# A nanobody and its variants against a DUF1027 protein

We begin with a 122-residue nanobody that has no settled way of sitting on its target, a DUF1027 domain-containing protein from Bacillales.

Here is the target: MVCIQNTCYEIVEDYREGFNEEAFKARYAEILSKYDYIVGDWGYEQLRLRGFFDDSQKNVPYDSKISTLREYIYEYCNFGCKYFVLKKIKN

And here is the starting nanobody: EVQLVESGGGLVQPGGSLRLSCAASGFTISEAWMSWVRQAPGKGLEWIGEILTSGFILYNPSLKSLVTISRDNSKNTLYLQMNSLRAEDTATYYCTAFKWGGGGSGPPPDYWGQGTTVTVSS

This is the structural model for those sequences.
Amino acid sequence: MVCIQNTCYEIVEDYREGFNEEAFKARYAEILSKYDYIVGDWGYEQLRLRGFFDDSQKNVPYDSKISTLREYIYEYCNFGCKYFVLKKIKN
Amino acid sequence: EVQLVESGGGLVQPGGSLRLSCAASGFTISEAWMSWVRQAPGKGLEWIGEILTSGFILYNPSLKSLVTISRDNSKNTLYLQMNSLRAEDTATYYCTAFKWGGGGSGPPPDYWGQGTTVTVSS
Repeated sequence: MVCIQNTCYEIVEDYREGFNEEAFKARYAEILSKYDYIVGDWGYEQLRLRGFFDDSQKNVPYDSKISTLREYIYEYCNFGCKYFVLKKIKN
Repeated sequence: EVQLVESGGGLVQPGGSLRLSCAASGFTISEAWMSWVRQAPGKGLEWIGEILTSGFILYNPSLKSLVTISRDNSKNTLYLQMNSLRAEDTATYYCTAFKWGGGGSGPPPDYWGQGTTVTVSS
């Protein structure tokens, strides 16, 4: 579990030790708190964070739904790229 | 060398339950994302859910109450448990695997099984 700015997250995937709490907190922005998931990747040596919504969310862009995570990782995280997936903890 | 073989399909009455299996060879399933996808006759593909390398499972929210995805790493086998089956669940069910690597041909999974057909009919 990791918490920042009154939002807590469960680490649900940590590929090749991609999760680094210090780097995550340095890159975090409050606008990410609206998403159900945060995905971090190291495709270009610096951590990049991207938010995704649970597929049940209405009126959100298709490419922001968590079911499209595979396409995101495929395009932006090179072979062997470290990444992690956080799930927002409700309450 | 990589193969995914689905089994367990067949004819089932409405309200029934069925467990599908996907036997994988040529790779270790705990090192890949594995998913289930189905296609009803005359319809497009419908994603059911996906299990990540950690064992965390993402479900299609419209199907979450009806299905359970699991895996047995010692048997290198993925499972789909389906309950309270209805006629609209009639489809060919596919097991898929997504392998790591950035430069592939796009969003579809790298490997697909041949599918197993489930027919829900009274």

Every structure and every change in binding comes from a prediction, and none is measured. Residues are numbered straight along each chain, with no antibody scheme. We compare each mutant with the reference, the best design so far, from which it is made.

## G104→V

G104→V, in the binder's CDR3, is predicted to weaken binding. Valine restricts a backbone that glycine leaves flexible, but neither version docks reliably, so we have no contacts to explain the drop. We keep G104.

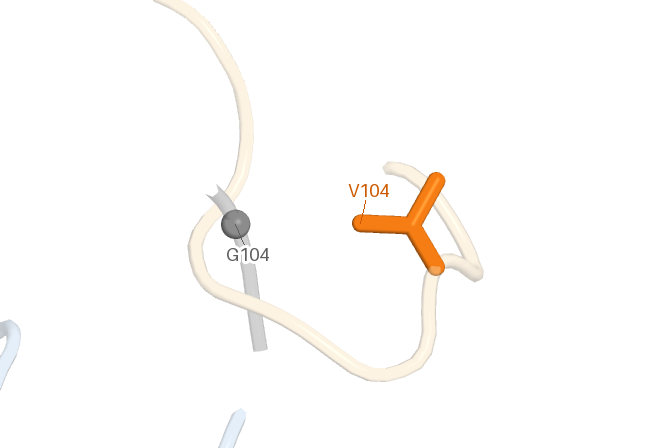
G104→V is shown with the old binder laid onto the new pose, old residue gray and new orange, and no target residue (otherwise blue) near enough to draw. Here and below, any dashes link polar atoms that lie close in one sampled model; the text follows the consensus of the predictions, so the two can differ.

## T96→V

T96→V renders the binder about equally potent in the prediction. This CDR3 replacement trades a hydroxyl for a methyl while preserving the branched shape. The nanobody's placement remains uncertain, and T96 stays.

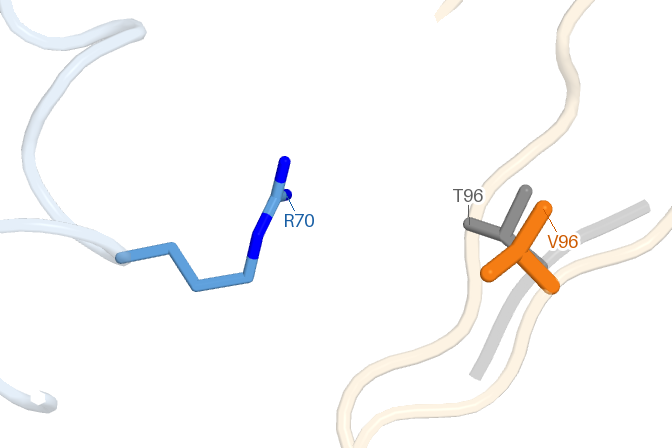
T96→V appears beside target R70.

## F98→W

The F98→W mutant is modelled as about as good a binder as the reference. A larger aromatic ring in CDR3 leaves the docking just as unresolved, so we continue with the starting design.

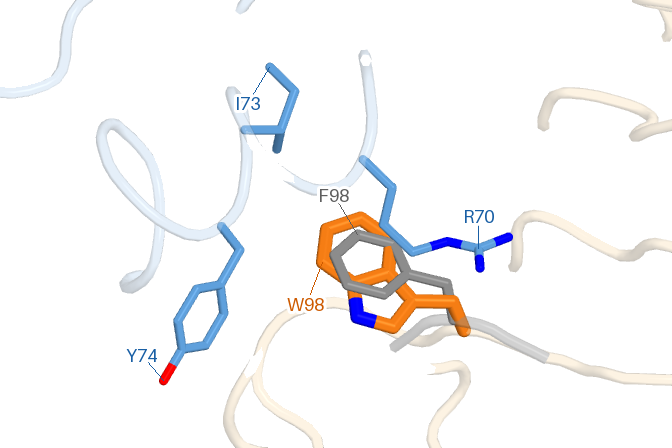
F98→W is shown with target R70, I73 and Y74.

## F56→V

Next comes F56→V, and computed binding drops. CDR2 exchanges a broad ring for a small branched side chain. It may be losing useful packing surface, though neither design has a dependable pose to confirm that. We keep F56.

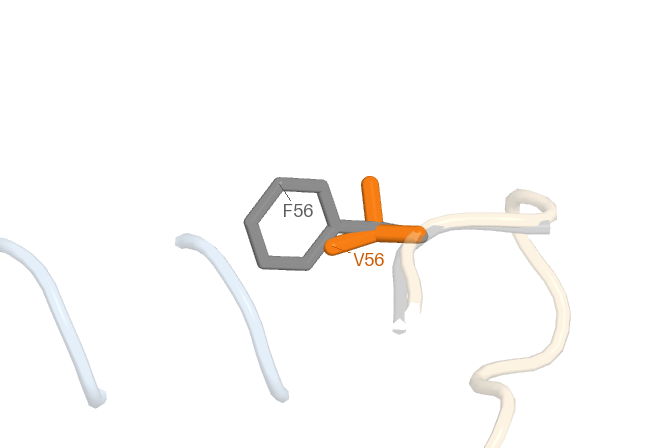
F56→V is shown with the old binder laid onto the new pose and no target residue within drawing range.

## L58→I, F98→D and W100→L

With L58→I, F98→D and W100→L in place, the binder is predicted to outperform the reference. We now have a credible pose. In CDR2, I58 rests against I66 on a target helix. In CDR3, D98 forms a salt bridge with target R70, and L100 lies against the target's strand residues Y15 and Y83.

Leucine may fit those tyrosines more easily than bulky tryptophan, but we cannot assign the gain to one replacement. All three enter the new reference.

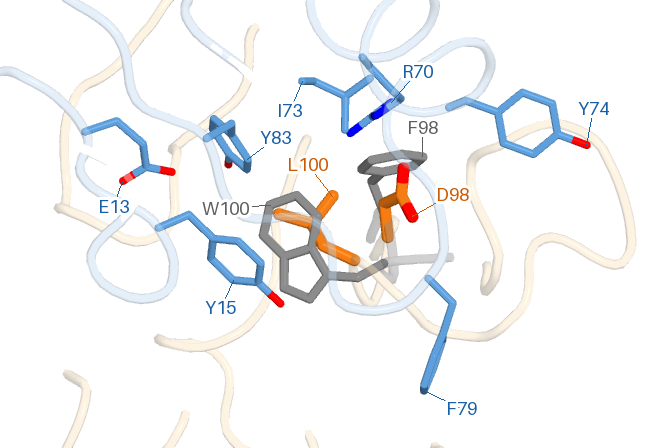
W100→L and F98→D appear among target residues including Y15, R70, Y74 and Y83.

## W33→Y, F56→L and P109→G

Together, W33→Y, F56→L and P109→G greatly weaken predicted binding. In the reference, W33 of CDR1 hydrogen-bonds to target E13 and Y83 while packing against L69, R70, I73 and Y83. The binder's F56 covers target V12, Y37 and K87, whereas P109 in CDR3 only grazes R70.

The mutant has no reliable pose. Shrinking two well-packed aromatics is a plausible cause, although the three effects are not separated. We carry none forward.

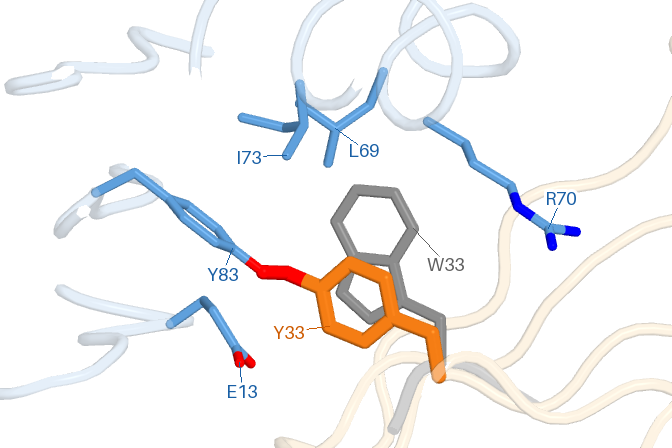
W33→Y is shown with target E13, L69, R70, I73 and Y83.

## D98→F

D98→F renders the binder more potent in the prediction. Restoring phenylalanine gives up the salt bridge to target R70 and lays a ring against R70 and Y74.

An arginine need not be met with an acid at every position. Its long chain and flat guanidinium group also make a good packing surface, and phenylalanine costs less than aspartate to take out of water. That may explain the preference. F98 joins the reference.

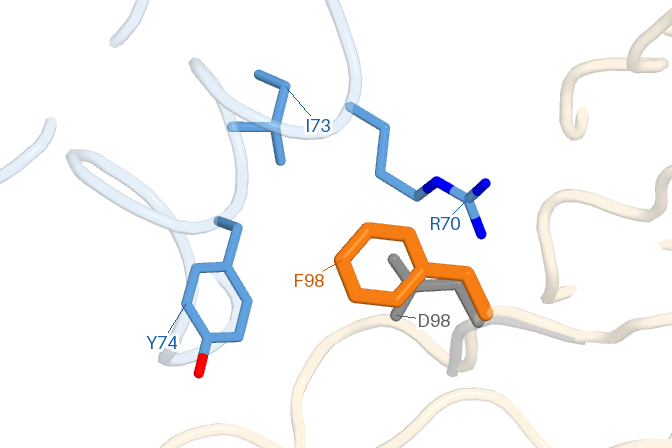
D98→F appears with target R70, I73 and Y74.

## S54→R

The S54→R mutant is expected to be a far worse binder than the reference. S54 in CDR2 hydrogen-bonds to the backbone of target V12, and it nestles against E13, bonding to it through both side chain and backbone.

With arginine, the pose becomes uncertain. Although its charge complements E13, it is probably too long for this close arrangement. We keep serine.

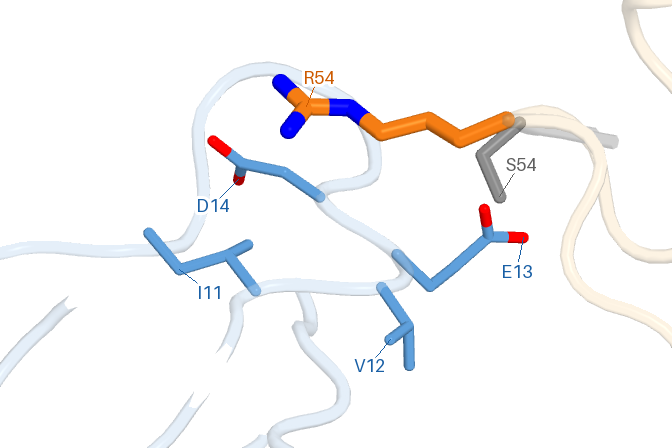
S54→R is shown beside target I11, V12, E13 and D14.

## L100→Y and G104→M

Now we take L100→Y with G104→M, and modelled binding falls sharply. Beforehand, the binder's L100 packs against target Y15 and Y83, while G104 has no lasting contact. Afterward, the nanobody cannot be placed with confidence. Tyrosine may crowd the leucine's site, or methionine may cost CDR3 useful flexibility. The reference stands.

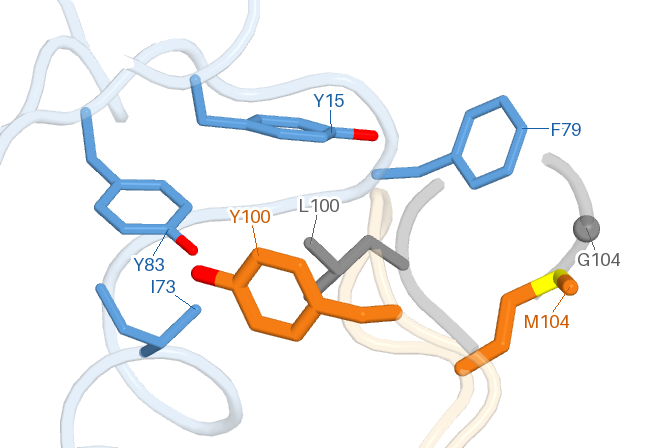
L100→Y and G104→M appear with target Y15, I73, F79 and Y83.

## L100→G and D110→T

With L100→G and D110→T in place, the binder is predicted to underperform the reference. Glycine loses the packing against target Y15 and Y83. Farther along CDR3, T110 just brushes target R70, where D110 has no consistent contact. The missing leucine is a likely cause, though removing the charge could also matter. We keep L100 and D110.

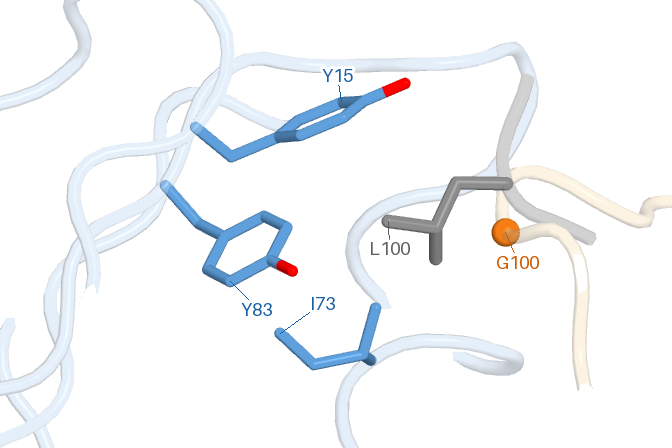
L100→G is shown with target Y15, I73 and Y83.

## K99→L and P109→G

K99→L and P109→G together greatly improve predicted binding. Neither original CDR3 residue holds a contact with the target, and their successors only skim target F79, which hardly explains so large a gain.

But look at the rest of the loop. The binder's T96 gains a hydrogen bond to target R70, L100 bonds backbone to backbone with target G80, and the G102 backbone bonds to target Y15. Perhaps exchanging a charged residue and a rigid proline lets CDR3 settle more closely. We carry the pair forward.

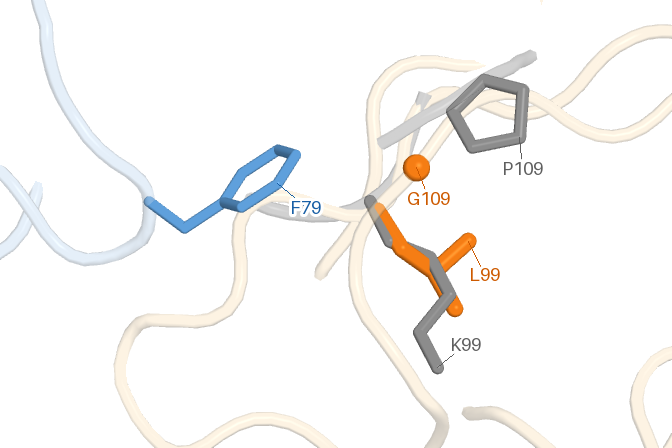
P109→G and K99→L appear near target F79, with the old binder laid onto the new pose.

## F98→S

F98→S renders the binder far less potent in the prediction. The ring here spans target R70, I73 and Y74, while serine offers just a hydrogen bond to R70. As with aspartate, a polar interaction seems a poor substitute for covering this helix. F98 stays.

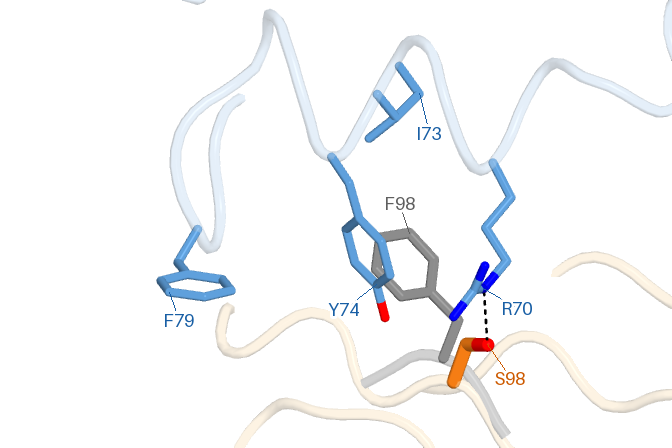
F98→S is shown with target R70, I73, Y74 and F79.

## L99→I and G109→E

The mutant with L99→I and G109→E is modelled as a worse binder than the reference. Both positions lose their light touch on target F79. The binder's P108 shifts from F79 to target Y74, and G102 loses its backbone bond to target Y15.

Branching near the backbone at 99, or a charged side chain at 109, may reshape the loop. We take neither replacement.

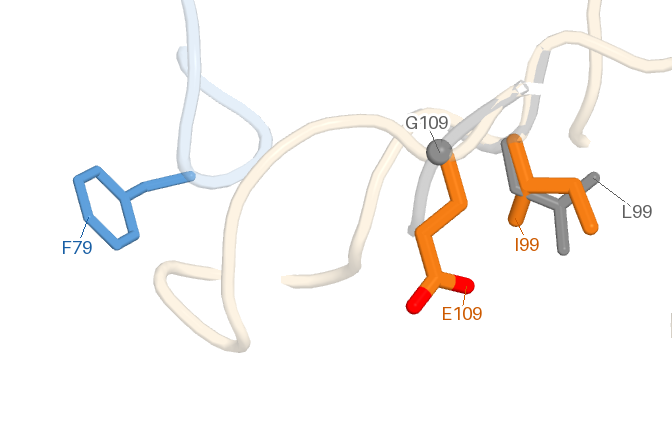
G109→E and L99→I appear beside target F79.

## F56→I

We turn to F56→I, and computed binding drops steeply. Phenylalanine lies across target V12, Y37 and K87, whereas the isoleucine mutant has no trustworthy pose. Recall that valine also fares worse here. This strand surface seems to need the reach and flatness of a ring as well as hydrophobicity, and we keep F56.

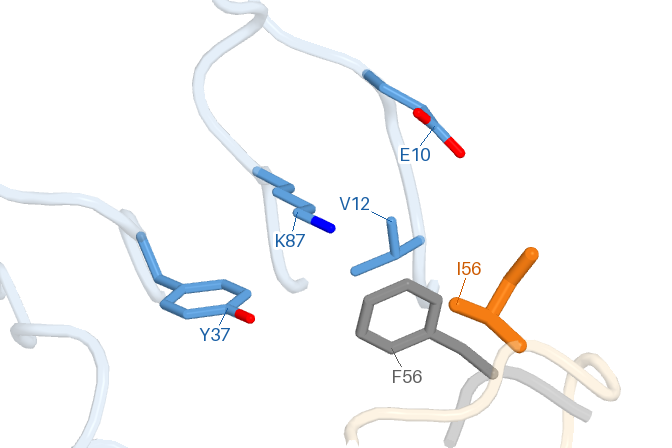
F56→I is shown with target E10, V12, Y37 and K87.

## F98→W and G102→W

With F98→W and G102→W in place, predicted binding falls far short of the reference. W98 meets the same target residues as phenylalanine: R70, I73 and Y74. W102 leans on target R16, in place of glycine's backbone bond to Y15. Elsewhere, framework P61 leaves target S56, and the binder's T96 loses its bond to R70.

Added bulk may shift the interface. The earlier neutral result for F98→W points toward G102→W, but it comes from a design with no settled pose, so the cause stays open. The reference is unchanged.

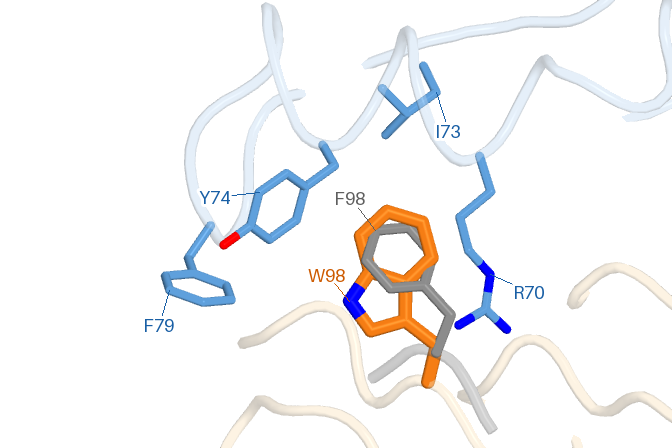
F98→W appears with target R70, I73, Y74 and F79.

## P108→R

P108→R improves predicted binding. Proline at this CDR3 position rests on target F79. Arginine instead hydrogen-bonds to the backbones of target I73, Y74 and C77, bonds to N78, and packs along Y74 and N78.

Where a helix gives way to a loop, exposed backbone carbonyls suit a long hydrogen-bond donor. That apparently outweighs the accompanying loss of the bond between binder G102 and target Y15. R108 enters the reference.

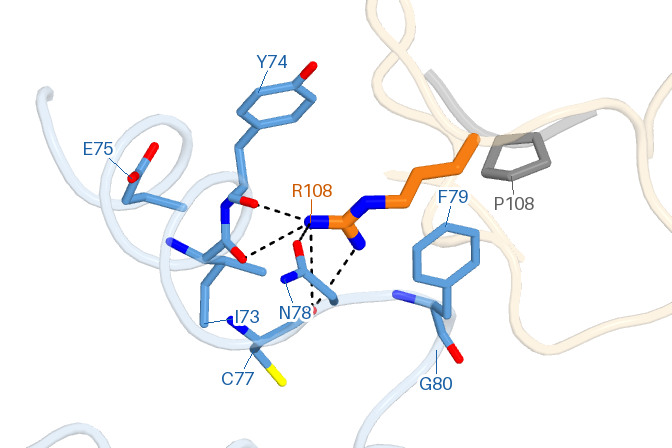
P108→R is shown among target residues including I73, Y74, C77, N78 and F79.

## L100→G and R108→N

The mutant with L100→G and R108→N is expected to bind far worse than the reference. G100 loses both the packing on target Y15 and Y83 and the backbone bond to G80. N108 only grazes target N78, probably being too short to reproduce arginine's bonds. Two anchors go at once, so we cannot divide the cost, and we keep L100 and R108.

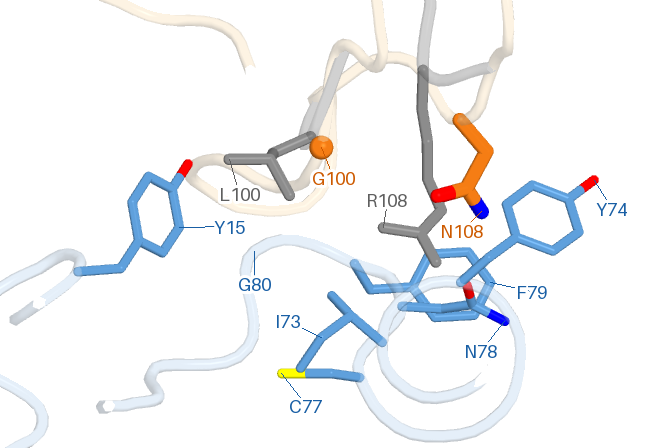
R108→N and L100→G appear with target residues including Y15, Y74, N78 and G80.

## What this target wants from a binder

Our best design carries L58→I, K99→L, W100→L, P108→R and P109→G. It has a confidently modelled interface and is predicted to bind far better than the start.

Here is its sequence: EVQLVESGGGLVQPGGSLRLSCAASGFTISEAWMSWVRQAPGKGLEWIGEILTSGFIIYNPSLKSLVTISRDNSKNTLYLQMNSLRAEDTATYYCTAFLLGGGGSGPRGDYWGQGTTVTVSS

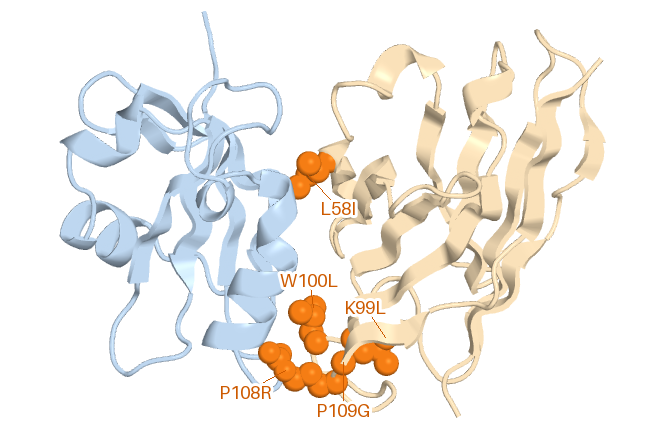
The whole final complex has the target in pale blue, the binder in pale orange, and side chains that differ from the start as orange spheres.

The predictions favor a binder that surrounds target R70. The binder's W33 and F98 supply aromatic packing, E50 and D110 form salt bridges, and S35 and T96 add hydrogen bonds. Nearby, its I58 meets target I66, while framework W47 rests on target S67 and P61 on D55 and S56.

On the target's strands, they favor small hydroxyl side chains at binder positions 53 and 54 beside E13, a phenylalanine at 56, and a medium-sized hydrophobic residue at 100 against Y15 and Y83. Elsewhere in CDR3, they favor arginine at 108 reaching the end of the target helix, and L99 paired with G109.

The replacements to avoid, by these predictions, are aliphatic residues at 56, small polar ones at 98 and a long side chain at 54. Mutants that shrink W33, shrink or enlarge L100, or add bulk at the CDR3 glycines also fare worse, though most of that evidence comes from combined replacements.